# Tuning a minibinder against a bacterial Uma2 family endonuclease

The target was a bacterial endonuclease of the Uma2 family. The site comprised its extended N-terminal segment, the helix and loop that follow, and a nearby strand.

Target sequence: MSVAPLPRFTPEEYLALERAADHRSELINGELYAMAGVSFEHTLIVTNLGAALHTGLRGRPCTTHLNDLRLSVPDTRLYTYPDALVICDEPIFVDDQFDTITNPIALFEVLSPSTEAYDRGAKFAHYRRLASLKYYVLISQAEPLVERYERQESNTWLLTELRGLETTLELPALHVSIPLSELYERIVFREPTD

Starting minibinder, 87 residues: MDRELVRAVVKEVAKEEGIDITPEELEEIVDNVKGNKFKVGKFDVEIYKLPPDEERGEDRFIALVWEKDERTGRMRLKLRLMVRRKR

Predicted starting complex, target first:
Amino acid sequence: MSVAPLPRFTPEEYLALERAADHRSELINGELYAMAGVSFEHTLIVTNLGAALHTGLRGRPCTTHLNDLRLSVPDTRLYTYPDALVICDEPIFVDDQFDTITNPIALFEVLSPSTEAYDRGAKFAHYRRLASLKYYVLISQAEPLVERYERQESNTWLLTELRGLETTLELPALHVSIPLSELYERIVFREPTD
Amino acid sequence: MDRELVRAVVKEVAKEEGIDITPEELEEIVDNVKGNKFKVGKFDVEIYKLPPDEERGEDRFIALVWEKDERTGRMRLKLRLMVRRKR
């Protein structure tokens, strides 16, 4: 029996471990990061989002998945759990276990202070490598603010800021419109304490 | 949980992190394993079986060694150990 330090995880090692674990972790550049808990507001926003997406996509060949579906970005070996994702067309899995997809059309992240910089920067850089991805949406917990990145024909991305409960998140490729008043239903926006 | 597997992992964690463990402390850790989890000093350790290396005829395991980050309260992975054992 030999025991030696392992410098980095391969995708195969990560998937085997992740499928056996009773908690979730992300693989980022060969390093394992335990997933943190989330706030009350985070979970409620995800619920409101899921309800709106489910209803808006009825009758289309698209599915909405919240929290627990694993996403792989093969080109960068990222493995992560987006807060919400939409797949249209046939899902493409990394292997025959049917638990890890590669082809979302839309990805949604509810921002928290500890993850916001990553979600805006390096995480989006990973996600842009997915040829299927049309929308990346960042949802603030601190104010009624949503930022939509939309892929353009030239592989550029258009940022649209949606500020205020009276505005609407438009996802034209999905034929979905989500009023921010619905996305933020029963959400309390807390004042800074300093 | 295979006791020899746990002993081998405890010894390597102790070596890598500079922890002095007596033979009595080693056996106490082995006796207190809960499923695939145990503690070595301040570290939380968990062991997972991987697909075997069929070409080499070996079973494989990964041990994950977690430490609480006092600044954030989050668990940070401190050490990863590959265990290989002939079938």
């Amino acid at each position: 029996m030999s025991v030696a330090p392992l410098p980095r995880f391969t995708p195969e090692e990560y998937l085997a471990l992740e499928r056996a674990a009773d908690h979730r972790s992300e693989l980022i550049n060969g390093e394992l990061y335990a997933m943190a808990g989330v706030s009350f507001e985070h979970t409620l926003i995800v619920t409101n989002l899921g309800a709106a997406l489910h209803t808006g996509l009825r009758g289309r060949p698209c599915t909405t998945h919240l929290n627990d579906l694993r996403l792989s970005v093969p080109d960068t070996r990222l493995y992560t759990y987006p807060d919400a994702l939409v797949i249209c067309d046939e899902p493409i899995f990394v292997d025959d276990q049917f638990d890890t997809i590669t082809n979302p059309i839309a990805l949604f992240e509810v921002l928290s202070p500890s993850t916001e910089a990553y979600d805006r920067g390096a995480k989006f850089a990973h996600y842009r490598r997915l040829a299927s991805l049309k929308y990346y949406v960042l949802i603030s917990q601190a104010e009624p603010l949503v930022e939509r990145y939309e892929r353009q024909e030239s592989n550029t991305w258009l940022l649209t800021e949606l500020r205020g409960l009276e505005t609407t998140l438009e996802l034209p490729a999905l034929h979905v419109s989500i009023p921010l008043s619905e996305l933020y239903e029963r959400i309390v926006f807390r004042e800074p304490t300093d | 949980m295979d006791r020899e597997l746990v002993r081998a992992v405890v010894k390597e964690v102790a070596k890598e992190e500079g922890i002095d463990i007596t033979p009595e402390e080693l056996e106490e850790i082995v006796d207190n394993v809960k499923g695939n989890k145990f503690k070595v000093g301040k570290f939380d350790v968990e062991i997972y079986k991987l697909p075997p290396d069929e070409e080499r005829g070996e079973d494989r395991f990964i041990a994950l060694v977690w430490e609480k980050d006092e600044r954030t309260g989050r668990m940070r992975l401190k050490l990863r150990l590959m265990v290989r054992r002939k079938r």

Every structure and every effect on binding described here was computed, not measured. Each variant was built on the baseline, meaning the best design up to that point, and compared with it. Mutations always refer to the binder.

## Strand 4 and the target's N-terminal segment

R84T left predicted affinity about where it was. Both arginine and threonine at this strand 4 position paired with target S2 through the main chain, a hydrogen bond that needs no particular side chain. R84 stayed.

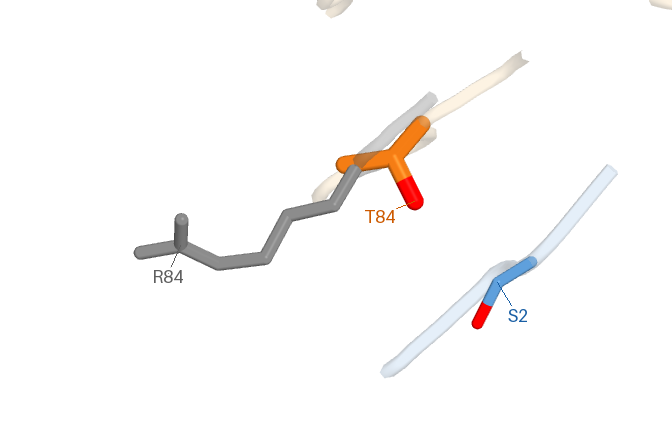
R84T beside target S2, with the old side chain in gray, the new one in orange and the target in blue. Dashes in these pictures mark polar contacts in a single prediction; the text goes by what most predictions agree on, which may be fewer bonds.

R80Q made predicted binding much stronger and became the baseline. The arginine, also on strand 4, had formed a salt bridge with target E31, hydrogen-bonded to the backbone of target L6 and P7, and rested against P7 and F9. Glutamine kept the main-chain pairing and side-chain hydrogen bond with L6, and lay against L6 and F9. The salt bridge disappeared, as did the contact between binder W66 and target L32. These changes do not readily explain so large a gain, though a shorter, neutral side chain may suit this partly hydrophobic spot better.

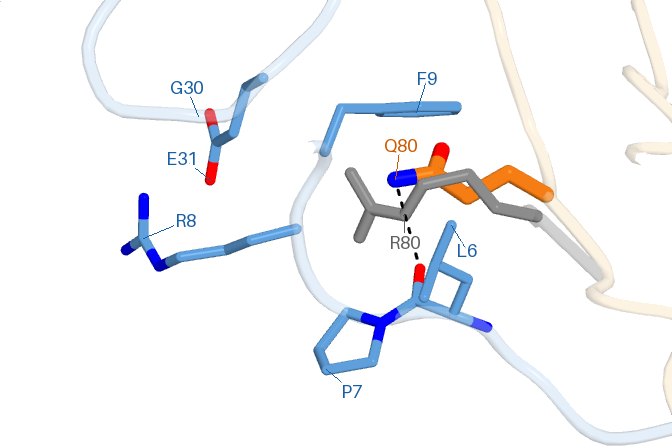
R80Q among target L6, P7, F9 and E31.

## The sheet face opposite the target helix

With L64V, predicted affinity was higher, and the mutation was carried forward. Leucine on strand 3 had contacted target L17 and L32, whereas valine only grazed these and F9. Meanwhile, binder I62 reached target L6 and binder W66 regained target L32, although binder R60 lost a salt bridge to target E13. Valine favors strands, and its smaller size may have let its neighbors settle closer.

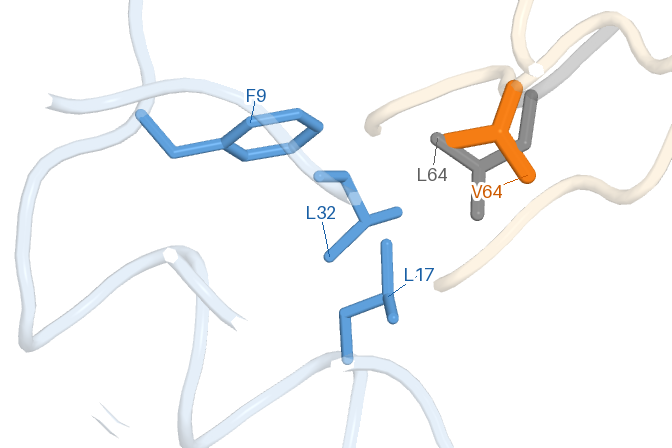
L64V facing target F9, L17 and L32.

Y48W was expected to reduce affinity sharply, so tyrosine stayed. From strand 2, either ring covered target L17, A20 and A21, and tryptophan also reached D22. Binder L50 shifted from target E13 to A16, and binder I62 lost target L6. The larger ring may have disturbed how this baseline sat on the helix, but the contacts leave the size of the loss unexplained.

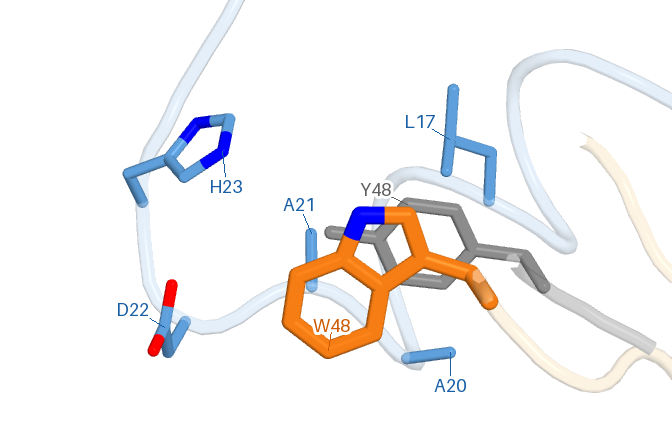
Y48W against target L17, A20, A21 and D22.

## Along strand 4 and out to helix 1

L81V gave weaker predicted binding and was dropped. Leucine had made hydrophobic contact with target V3 and P5, while valine merely brushed the stretch from V3 to L6. The substitution that helped at binder position 64 apparently left this side chain too short to reach its partners.

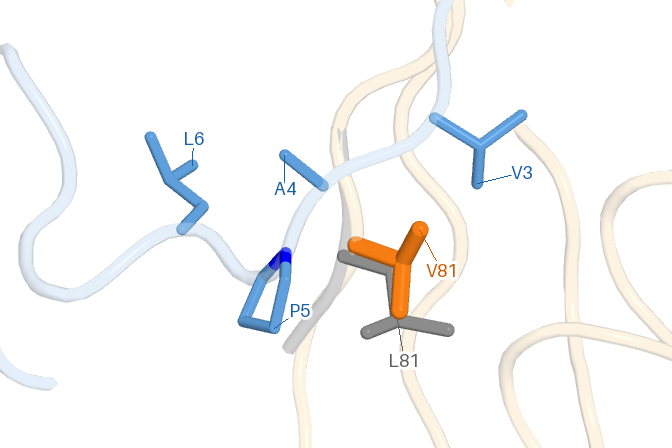
L81V alongside target V3, A4, P5 and L6.

L77A was expected to enhance affinity and joined the baseline. Alanine still touched target L32, as leucine had, and now also formed a main-chain hydrogen bond with it. Nearby, binder M75 paired with the backbone of target A34, binder R74 gained a salt bridge to target E26, and binder V64 met target L32. Removing bulk probably let strand 4 come close enough to pair with the target strand.

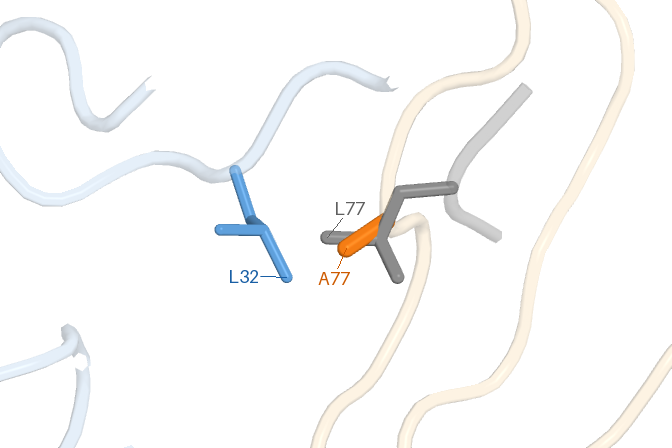
L77A next to target L32.

R76M made no appreciable difference to predicted binding and was not kept. Arginine had a salt bridge with target E31 and leaned on Y33, while methionine lay against both without the charge pairing. Either the new contact compensated, or the salt bridge contributed little.

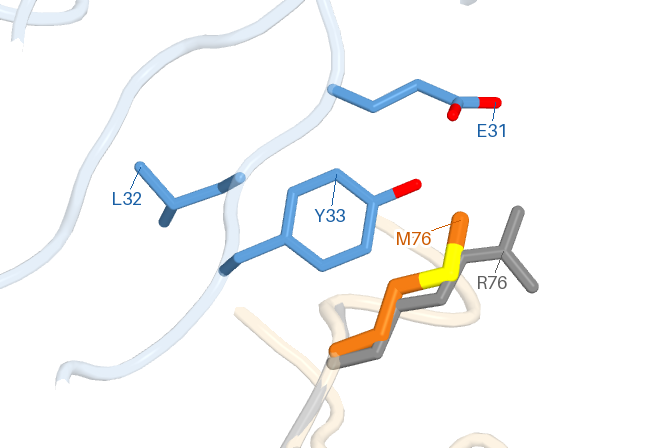
R76M with target E31, L32 and Y33.

For Q80F, predicted affinity was lower. Phenylalanine preserved the main-chain pairing with target L6 and the contacts with L6 and F9, and it added target R8 and L32. However, it could not replace the side-chain hydrogen bonds that glutamine made in this baseline to the backbone of L6 and P7. Those seemed to be worth more than the added surface, and Q80 remained.

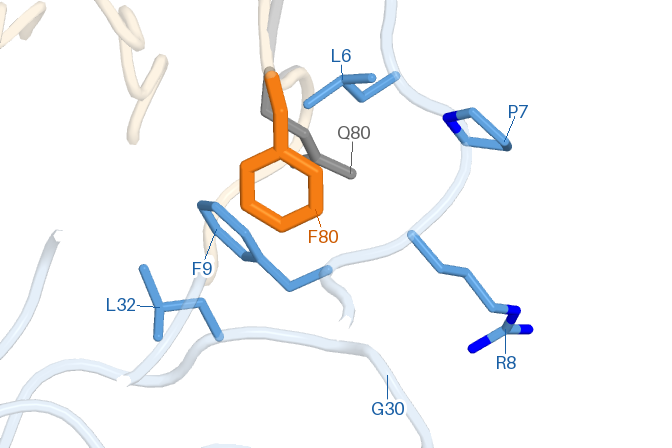
Q80F surrounded by target L6, P7, R8, F9 and L32.

Predicted affinity was essentially unchanged by R3L, which was set aside. Neither side chain at this helix 1 position had any lasting contact with the target, consistent with the neutral result.

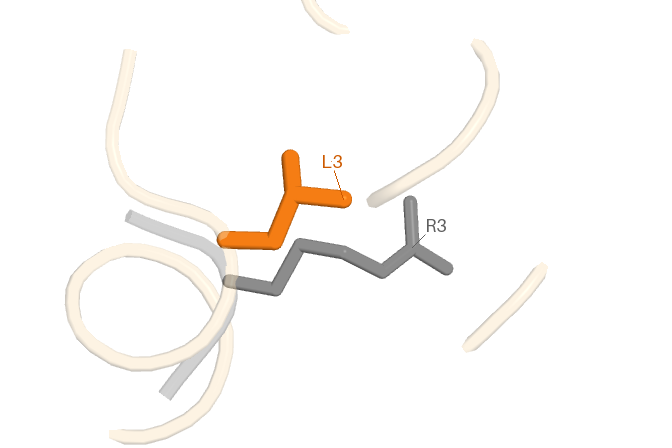
R3L on the binder, with no target residue near enough to be drawn.

V83S weakened predicted binding, so valine was retained. On strand 4 it had nestled against target M1 and V3. Serine gave up those contacts for a hydrogen bond to the backbone of target S2, while binder L5 picked up target M1. Presumably neither gain repaid the loss of hydrophobic contact.

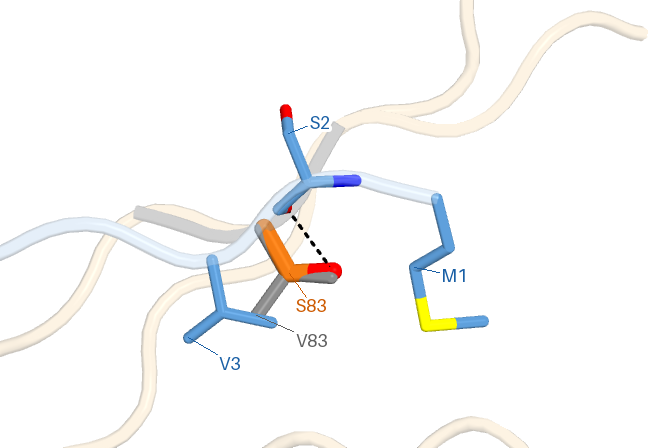
V83S near target M1, S2 and V3.

Q80M lowered predicted affinity and was discarded. Methionine maintained the main-chain bond to target L6 and touched R8 and F9, but the side-chain hydrogen bonds to L6 and P7 were gone. Binder I62 also lost target L6 and E13. Since methionine is close to glutamine in size, this result and Q80F together suggested that the polar amide mattered.

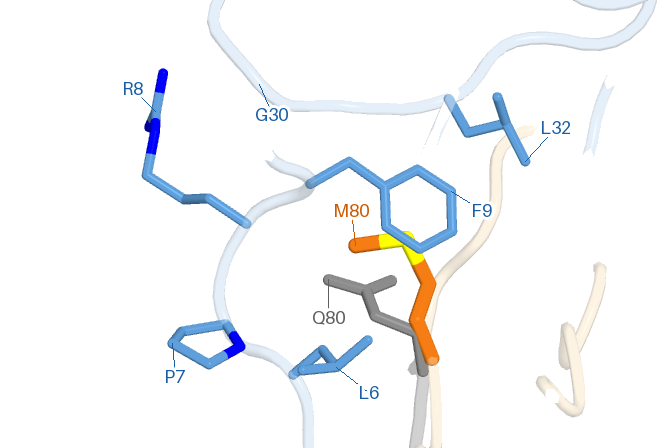
Q80M amid target L6, P7, R8 and F9.

## Around the target's L32 strand and helix

With M75D, predicted binding was about as strong as before, and the baseline stood. Both residues on strand 4 engaged target A34 through a main-chain hydrogen bond alone. As at binder position 84, that probably explained why a very different side chain was tolerated.

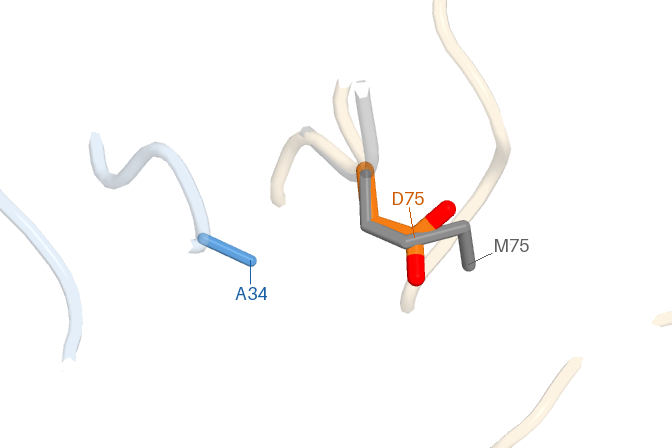
M75D opposite target A34.

W66F led to far lower predicted affinity and was not adopted. The tryptophan on strand 3 had spanned target H23, L32, Y33 and A34, but phenylalanine held only H23. An aromatic ring alone seemed insufficient, probably because it took the breadth of the indole to bridge the target's loop and strand.

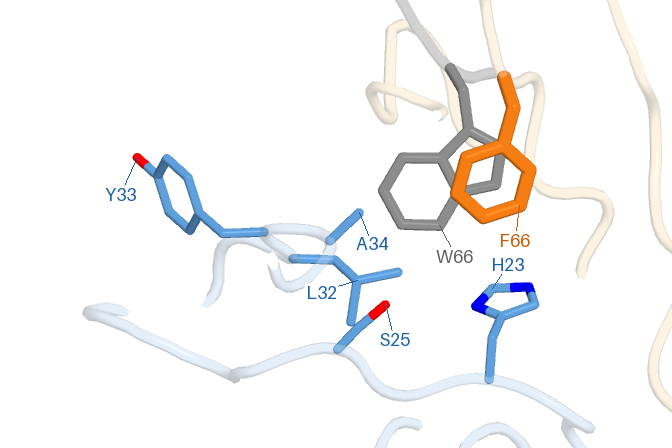
W66F with target H23, L32, Y33 and A34.

A77M made predicted binding much weaker, leaving alanine in place. Methionine still touched target L32 but lost the main-chain bond to it. The pairing of binder M75 with target A34 went too, along with the salt bridges from binder R74 and R76 to target E26 and E31, respectively. Like the original leucine, methionine appeared to prop the strands apart.

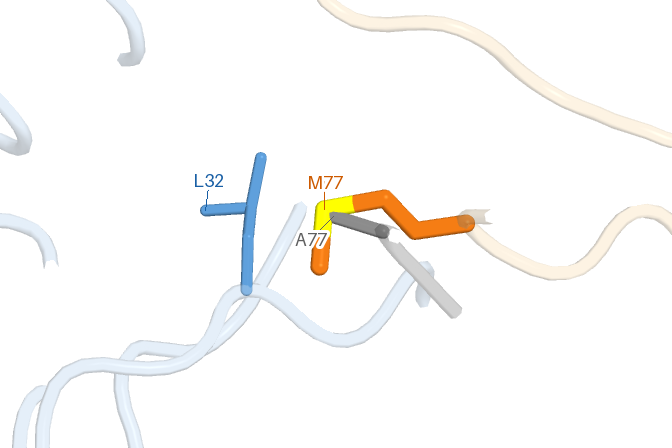
A77M beside target L32.

W66Q was expected to reduce affinity greatly, and tryptophan stayed. Of the target residues that tryptophan had covered, glutamine only skimmed H23. Binder M75 and A77 lost their backbone pairing with target A34 and L32, and binder R76 lost its salt bridge to target E31. Together with W66F, this suggested a need for a large ring, which may also have supported the adjacent strand pairing.

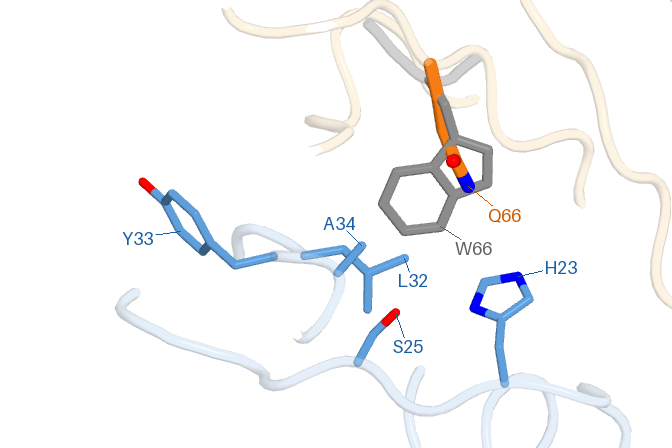
W66Q facing target H23, L32, Y33 and A34.

Y48W, now made on the baseline containing L77A, left predicted affinity roughly level and was not kept. Tryptophan again added target D22 to tyrosine's contacts with L17, A20 and A21. Binder L50 gained target L17, binder I62 lost target E13, and binder Q80 lost its hydrogen bond to target P7. The strand pairing that came with L77A may have made the larger ring easier to tolerate, although the contacts do not settle this.

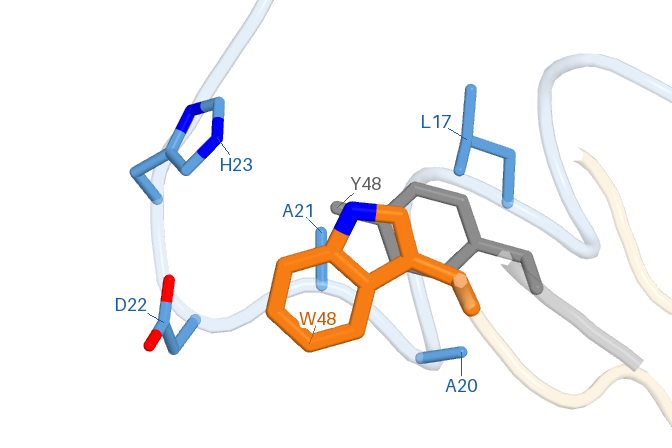
Y48W next to target L17, A20, A21 and D22.

## The whole interface

The best design carried L64V+L77A+R80Q. Its predicted affinity was much higher than that of the starting design, and its interface was modelled with confidence.

Final sequence: MDRELVRAVVKEVAKEEGIDITPEELEEIVDNVKGNKFKVGKFDVEIYKLPPDEERGEDRFIAVVWEKDERTGRMRAKLQLMVRRKR

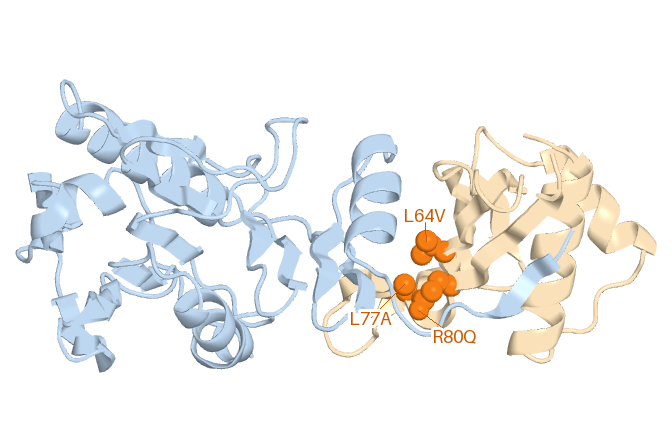
The final complex, with the target in pale blue, the binder in pale orange and the side chains changed by L64V+L77A+R80Q as orange spheres.

Against this target, the predictions favored a binder strand that paired its backbone with both the N-terminal segment and the strand carrying target L32 and A34. On the binder, that went with a small residue at 77, a neutral hydrogen-bonding glutamine at 80, and hydrophobic side chains with enough reach at 81 and 83. On the neighboring strands, they favored tryptophan at 66 and compact valine at 64, with tyrosine the safer choice at 48. Binder positions 3, 75, 76 and 84 each tolerated the one substitution tried.

The predictions argued against bulk at 77, against arginine or hydrophobic replacements at 80, and against a shorter side chain at 81, serine at 83 or a smaller residue at 66. Extra contacts and salt bridges were not reliable signs of stronger predicted binding. It seemed to matter more that each side chain fitted its patch while leaving the backbones free to pair.